Editing a minibinder against Imm1

The target was the immunity protein Imm1 from Kutzneria, or possibly one domain of it.

Target sequence: MDIEVLRRVGRQYYRPGDRVLRQPGPAEVADLLDELCRPDEDPEWWNHGVVGRSDANDGVEFMVAPLTGYVALSWTGNGQRSLNPNPFADAPLLPVSGDDDPMLYWPRSAYLPPAEAKKALAEHIVTGAQPTGVQWQPWGFEVRQLPGWLKPDMPEYSGFHLITD

Starting binder sequence: YPFLRRMLINIKDFFVRQIERFAGNPEVVEFLYELFVRVLGNRYRFFDPDDMDPEDREFGREMQEFIERLMEELEERYEEVLRRR

Co-folded model of the target and the binder:
Amino acid sequence: MDIEVLRRVGRQYYRPGDRVLRQPGPAEVADLLDELCRPDEDPEWWNHGVVGRSDANDGVEFMVAPLTGYVALSWTGNGQRSLNPNPFADAPLLPVSGDDDPMLYWPRSAYLPPAEAKKALAEHIVTGAQPTGVQWQPWGFEVRQLPGWLKPDMPEYSGFHLITD
Amino acid sequence: YPFLRRMLINIKDFFVRQIERFAGNPEVVEFLYELFVRVLGNRYRFFDPDDMDPEDREFGREMQEFIERLMEELEERYEEVLRRR
Repeated sequence: MDIEVLRRVGRQYYRPGDRVLRQPGPAEVADLLDELCRPDEDPEWWNHGVVGRSDANDGVEFMVAPLTGYVALSWTGNGQRSLNPNPFADAPLLPVSGDDDPMLYWPRSAYLPPAEAKKALAEHIVTGAQPTGVQWQPWGFEVRQLPGWLKPDMPEYSGFHLITD
Repeated sequence: YPFLRRMLINIKDFFVRQIERFAGNPEVVEFLYELFVRVLGNRYRFFDPDDMDPEDREFGREMQEFIERLMEELEERYEEVLRRR
């Protein structure tokens, strides 16, 4: 079973030879996940990527908070975010895109302790499926302004959380 | 890189389904399209050949061209949905 990775680690983009890990043993998987989830020391940079099995249809997107190393997950198949039932007060606002003036951010409630996130990533590598060892919330965002079309009676309303801080 | 390609197709297909789901509301469709273009654009930048070693530049170009085709498919669906409202 081979593992494919698309990643940005700190200020460096994915290097040749790091995009595919061929037939890794458990120790090699653990080393990979430790590398992918290592927090950046510079608060202006964060690790962002996707990891999956070469034979799977979907994989796990991850965002690694700088300094703290909290890890938010997303399932590529349906856009669901991980859910921390006890969100960290110091979880960062990191943007969905790299735009200079971002409006949409990953929900801060998605950030997990790094050990829980790595366990979920390892589960995906074993199973090829959406991890079951973490809770999931619907595709959603924190936003600087609620979209004007979004009404309280729409099912999607709970997926948008106004940033008040 | 068969996973990366399948994953990108699945993301584009998910975006198309959301645009179709809200086809009767042009404000929602426009919002979703702009968001989805930004998401795919971010993925596109991961494959910039200018940031790659020479031996990987063809791979980078191929992935960018692939993402461009997915963005074109998304745009075609978006325009079709707006035309039918």

The structures and binding outcomes here are computed predictions, with no affinity measurements behind them.

Against the target, the binder edit Arg43Tyr made for a better predicted binder. On the second helix, Arg43 had formed a salt bridge with the target's Glu61, whereas tyrosine lay against target Leu6 and Val50. Covering these hydrophobic strand residues was probably worth more than the ion pair. This candidate became the parent.

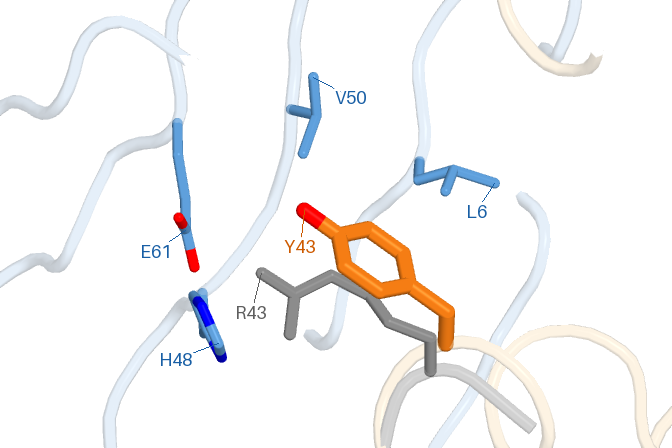
Arg43Tyr near target Leu6, His48, Val50 and Glu61, with the old side chain gray, the new one orange and target residues blue. Only one of the repeated predictions is pictured each time, with dashes for its possible hydrogen bonds; some don't hold up in repeat predictions, and the text doesn't count them.

The short version for Pro2Arg was likely worse binding. At the start of the first helix, proline had grazed the target's Glu4 and Ser54. Arginine only brushed Glu4, and the binder's neighboring Tyr1 and Phe3 lost contacts, so proline's rigidity may have helped position them.

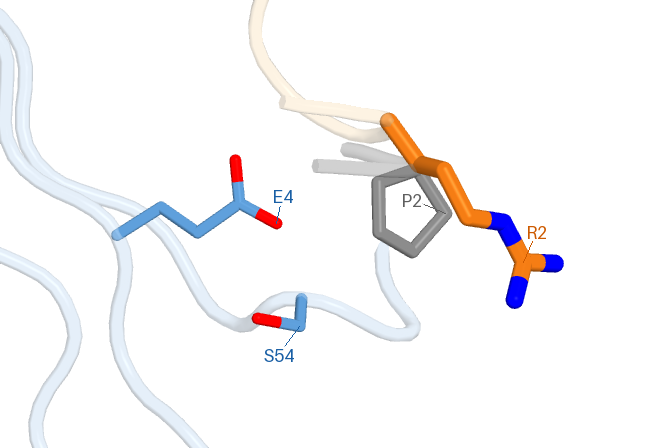
Pro2Arg with target Glu4 and Ser54.

When Met52Leu was introduced, the computed verdict was essentially no change. This loop residue gave up packing on the target's Pro16 for a glancing touch on Tyr14. Binder Asp53 gained a salt bridge to target Arg15, perhaps offsetting the lost packing. The parent stayed.

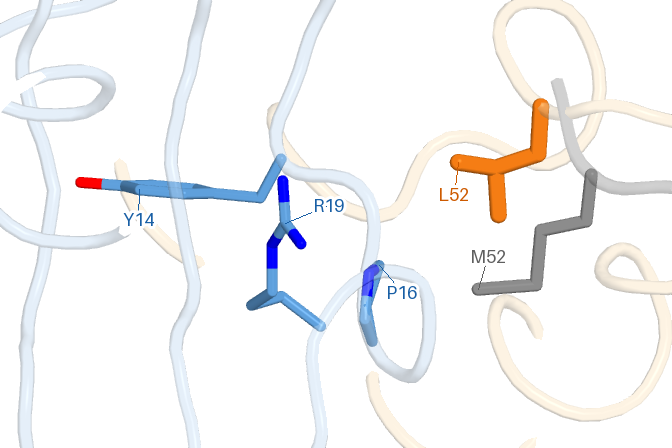
Met52Leu with target Tyr14, Pro16 and Arg19.

Carrying Arg38Lys, the binder was predicted to attach about as firmly as before. Lysine kept the second helix's salt bridge to the target's Asp99, though not arginine's packing against it. Either positive side chain seemed adequate, and arginine was retained.

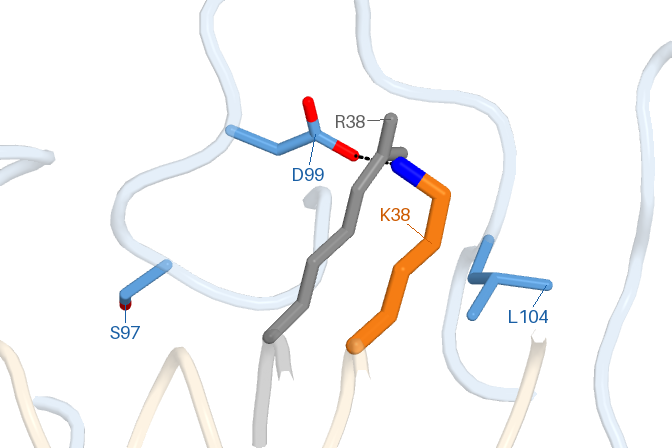
Arg38Lys with target Ser97, Asp99 and Leu104.

Phe31Gln made for a roughly unchanged binder in the prediction. From the second helix, phenylalanine had rested on the target's Pro147, Trp149 and Phe160, while glutamine reached only Trp149. The contacts did not explain why this cost so little, and the edit was not kept.

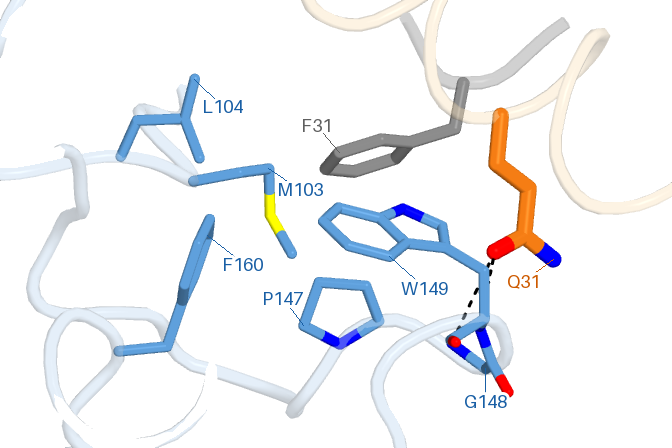
Phe31Gln with target Pro147, Trp149, Phe160 and nearby residues.

For Gln18Glu with Asn42Tyr, the short version was likely better binding. On the first helix, Gln18 had no stable partner, and glutamate just skimmed the target's Trp139. On the second, tyrosine kept asparagine's contact with target Ser97 and added His48, while binder Arg38 lost its salt bridge. The ring's extra reach was a plausible benefit, but neither edit was tried alone. Both entered the parent.

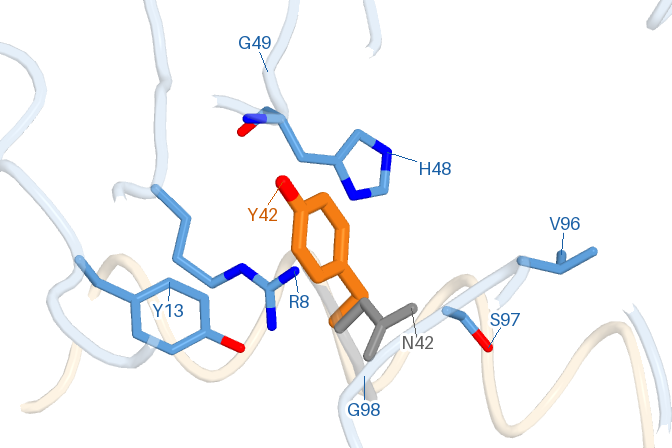
Asn42Tyr with target His48, Val96, Ser97 and nearby residues.

With Glu27Gln introduced, the predicted verdict was impairment. Both side chains, early in the second helix, leaned on the target's Trp149. Losing the negative charge may have mattered, but the contacts did not show how.

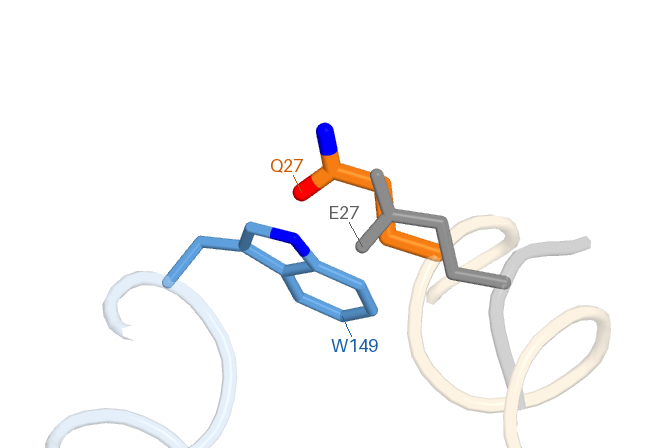
Glu27Gln with target Trp149.

Carrying Phe31Met and Tyr43Asn, the binder was expected to hold less firmly. Methionine kept the target's Pro147 and Trp149 but lost Phe160. Asparagine made no lasting contact where tyrosine had covered target Leu6. That fitted the earlier value of a ring at 43, though either edit could have contributed.

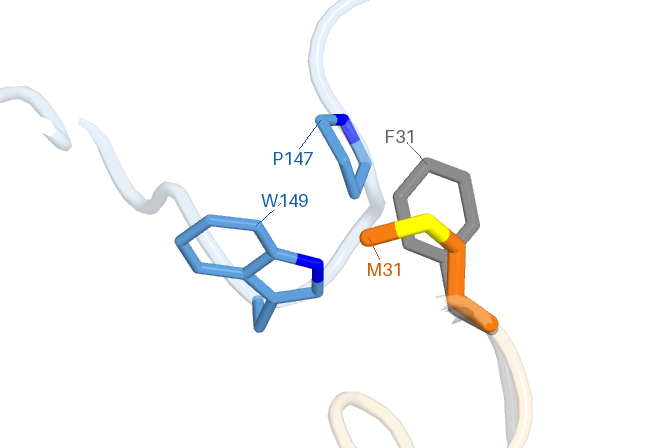
Phe31Met with target Pro147 and Trp149, the old binder laid onto the new pose.

Phe31Leu on its own made for a worse predicted binder. Leucine touched the target's Pro147 and Leu150 but lost Trp149 and Phe160. Glutamine had kept Trp149 and been tolerated, albeit in an earlier parent, so reaching that tryptophan may have mattered more than hydrophobicity alone.

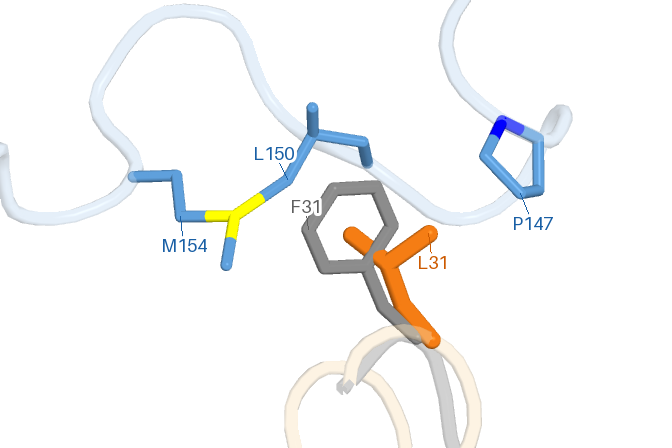
Phe31Leu with target Pro147, Leu150 and Met154, the old binder laid onto the new pose.

The short version for Leu4Gln with Arg6Tyr, both in the first helix, was likely much worse binding. Glutamine still hydrogen-bonded to the target's Glu4 but lost leucine's packing on Leu6 and Pro16. Arginine had hydrogen-bonded to target Asn57 and the backbone of Ser54 and Ala56, whereas tyrosine merely lay against Asn57. A hydrophobic contact and a polar anchor disappeared together, so the cost could not be apportioned.

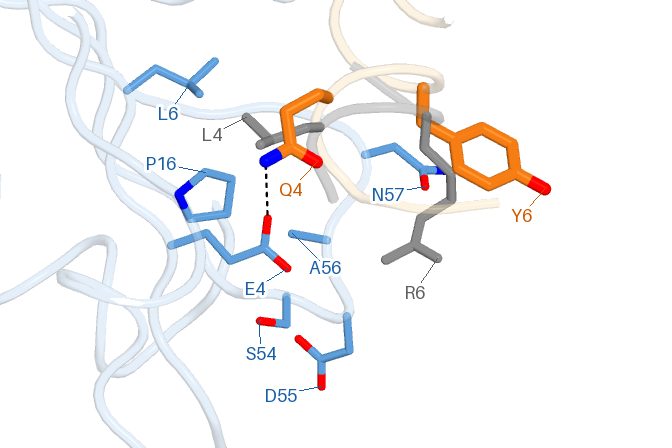
Leu4Gln and Arg6Tyr with target Glu4, Leu6, Pro16 and the Ser54 to Asn57 loop.

When Arg6Glu and Phe31Ile were introduced, the computed verdict was impairment. Glutamate touched the target's Asn57 without arginine's hydrogen bonds, as expected of a side chain unable to donate to backbone carbonyls. Isoleucine only grazed target Trp149, and binder Val28 lost that contact. Either edit could have been responsible.

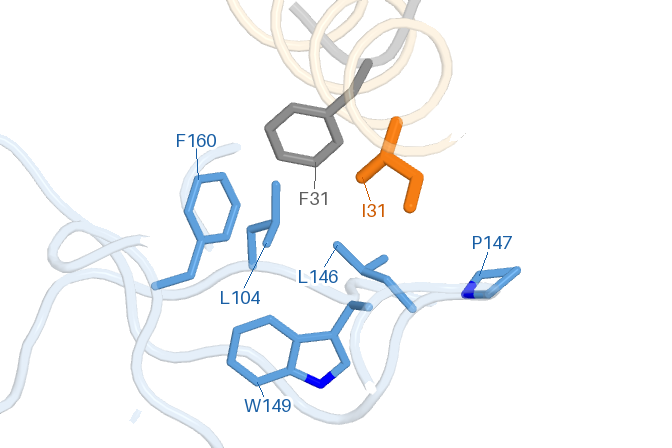
Phe31Ile with target Pro147, Trp149, Phe160 and nearby residues.

Carrying Arg21Trp, the binder was predicted to attach far less firmly. This first-helix arginine had only a marginal contact with the target's Glu156, and tryptophan found no stable partner. Lost charge attraction or awkward bulk might have contributed, but the contacts did not explain so large a drop.

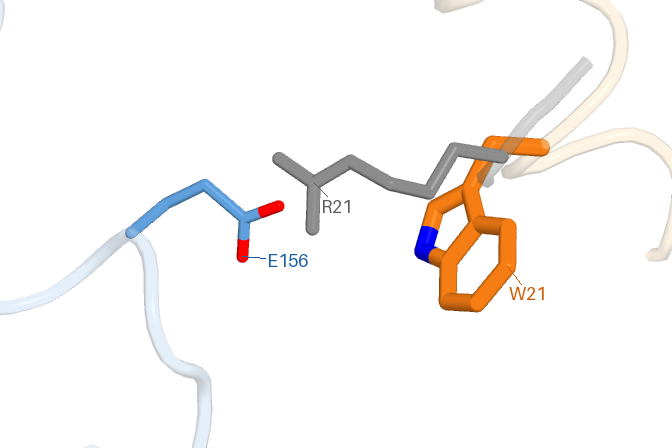
Arg21Trp with target Glu156.

Arg6Asn made for a worse binder in the model. Asparagine kept a hydrogen bond to the target's Asn57 but missed the backbone of Ser54 and Ala56. Every replacement at binder position 6 lost those backbone bonds, suggesting that this loop suited a long, positively charged donor.

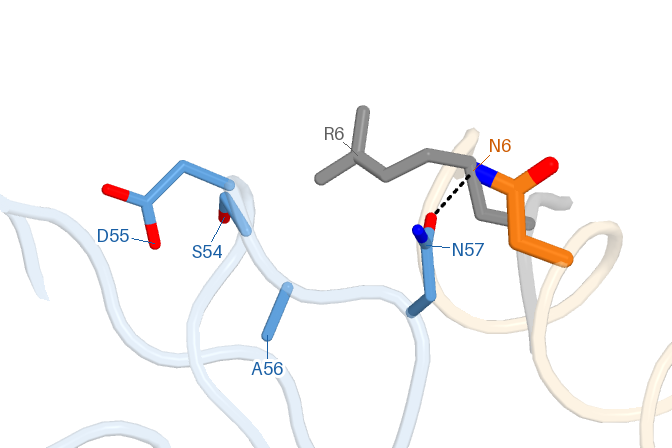
Arg6Asn with target Ser54, Asp55, Ala56 and Asn57.

For Phe46Arg, the short version was likely much worse binding. Near the end of the second helix, phenylalanine had nestled against the target's Leu6, Arg7 and Tyr13. Arginine left all of them for Tyr14. A positive charge was probably a poor substitute for a ring on this partly hydrophobic, arginine-bearing surface.

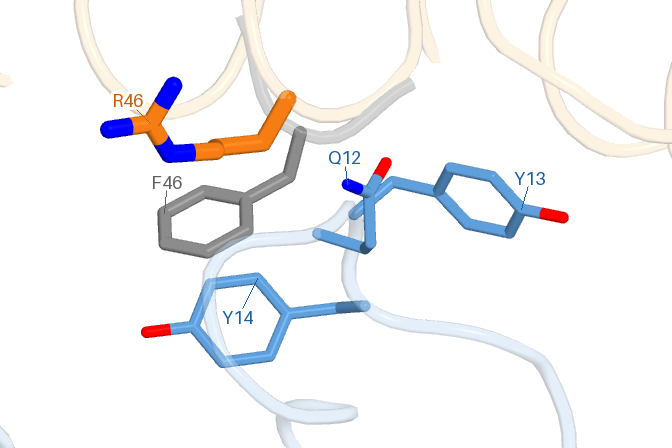
Phe46Arg with target Gln12, Tyr13 and Tyr14, the old binder laid onto the new pose.

With Tyr42His introduced, the predicted verdict was impairment. Histidine still lay against the target's His48 and made hydrogen bonds to it and to the Val96 backbone, but lost the packing on Ser97. The new bonds apparently did not compensate for the smaller ring.

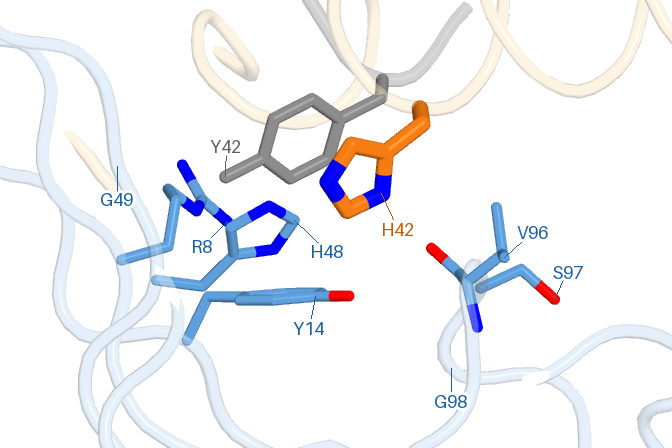
Tyr42His with target His48, Val96, Ser97 and nearby residues.

Carrying Pro2Lys and Phe46Met, the binder was expected to hold less firmly. Lysine gained hydrogen bonds to the backbone of target Ser54 and Ala56. Methionine kept target Tyr13 and reached Arg8, but lost Leu6 and Arg7. Other replacements at both positions had already fared poorly, so neither edit could be singled out.

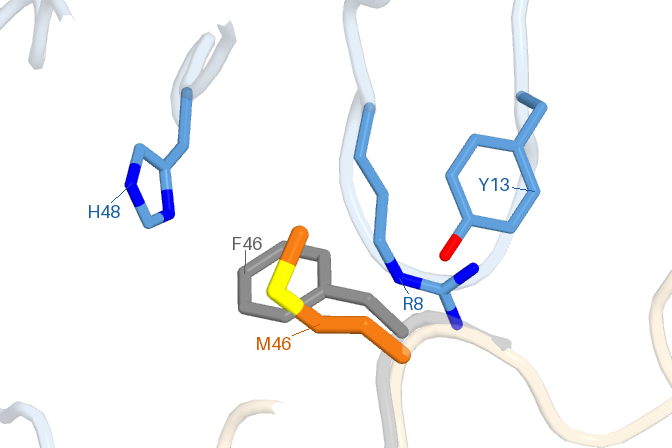
Phe46Met with target Arg8, Tyr13 and His48, the old binder laid onto the new pose.

Tyr1Met made for a better predicted binder. The N-terminal tyrosine had touched the target's Glu4, Pro16, Gly17 and Val20, hydrogen-bonding to the Gly17 backbone. Methionine instead lay along target Glu4, Val5 and Leu6, with a backbone hydrogen bond to Glu4. Binder Phe15 and Glu18 also gained target Phe160, and binder Tyr43 reached Glu61, suggesting that the flexible side chain let the helices settle differently. This edit was kept.

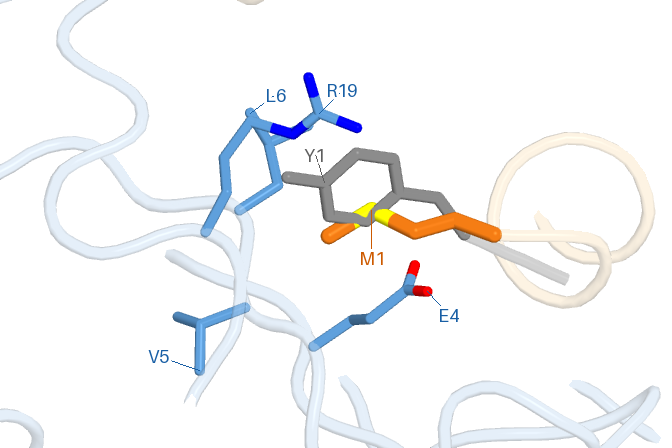
Tyr1Met with target Glu4, Val5, Leu6 and Arg19, the old binder laid onto the new pose.

The best design overall combined Tyr1Met, Gln18Glu, Asn42Tyr and Arg43Tyr. It was predicted to bind far better than the starting design, with a confidently modelled interface.

Final binder sequence: MPFLRRMLINIKDFFVREIERFAGNPEVVEFLYELFVRVLGYYYRFFDPDDMDPEDREFGREMQEFIERLMEELEERYEEVLRRR

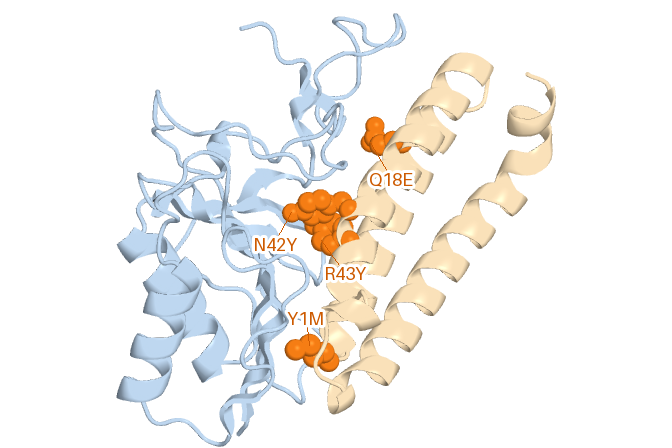
The final complex, with the target pale blue, the binder pale orange and side chains differing from the start as orange spheres.

The predictions favored hydrophobic cover for the target's strands around Leu6, His48 and Val50. In the final model, the binder supplied this through a flexible Met1, nonpolar Phe3, Leu4 and Met7, and the rings of Tyr42, Tyr43, Phe46 and Phe47, with the tyrosines also hydrogen-bonding to target His48 and Glu61. A second patch, around target Trp139, Phe141, Pro147, Trp149 and Phe160, took aromatic and aliphatic side chains from binder positions 11, 14, 15, 22, 28, 31 and 32, of which only 31 was varied.

Around these patches, the predictions favored keeping the binder's Pro2, Arg21, Glu27 and Arg6, the last finally pairing with target Asp58. Positions 38 and 52 tolerated conservative edits. The changes to avoid were replacing Arg6, putting charge at 46 or tryptophan at 21, shrinking Tyr42 and swapping Phe31 for leucine. Added polar contacts were no guarantee of better predicted binding: the salt bridge from binder Arg38 to target Asp99 returned in several candidates that fared worse.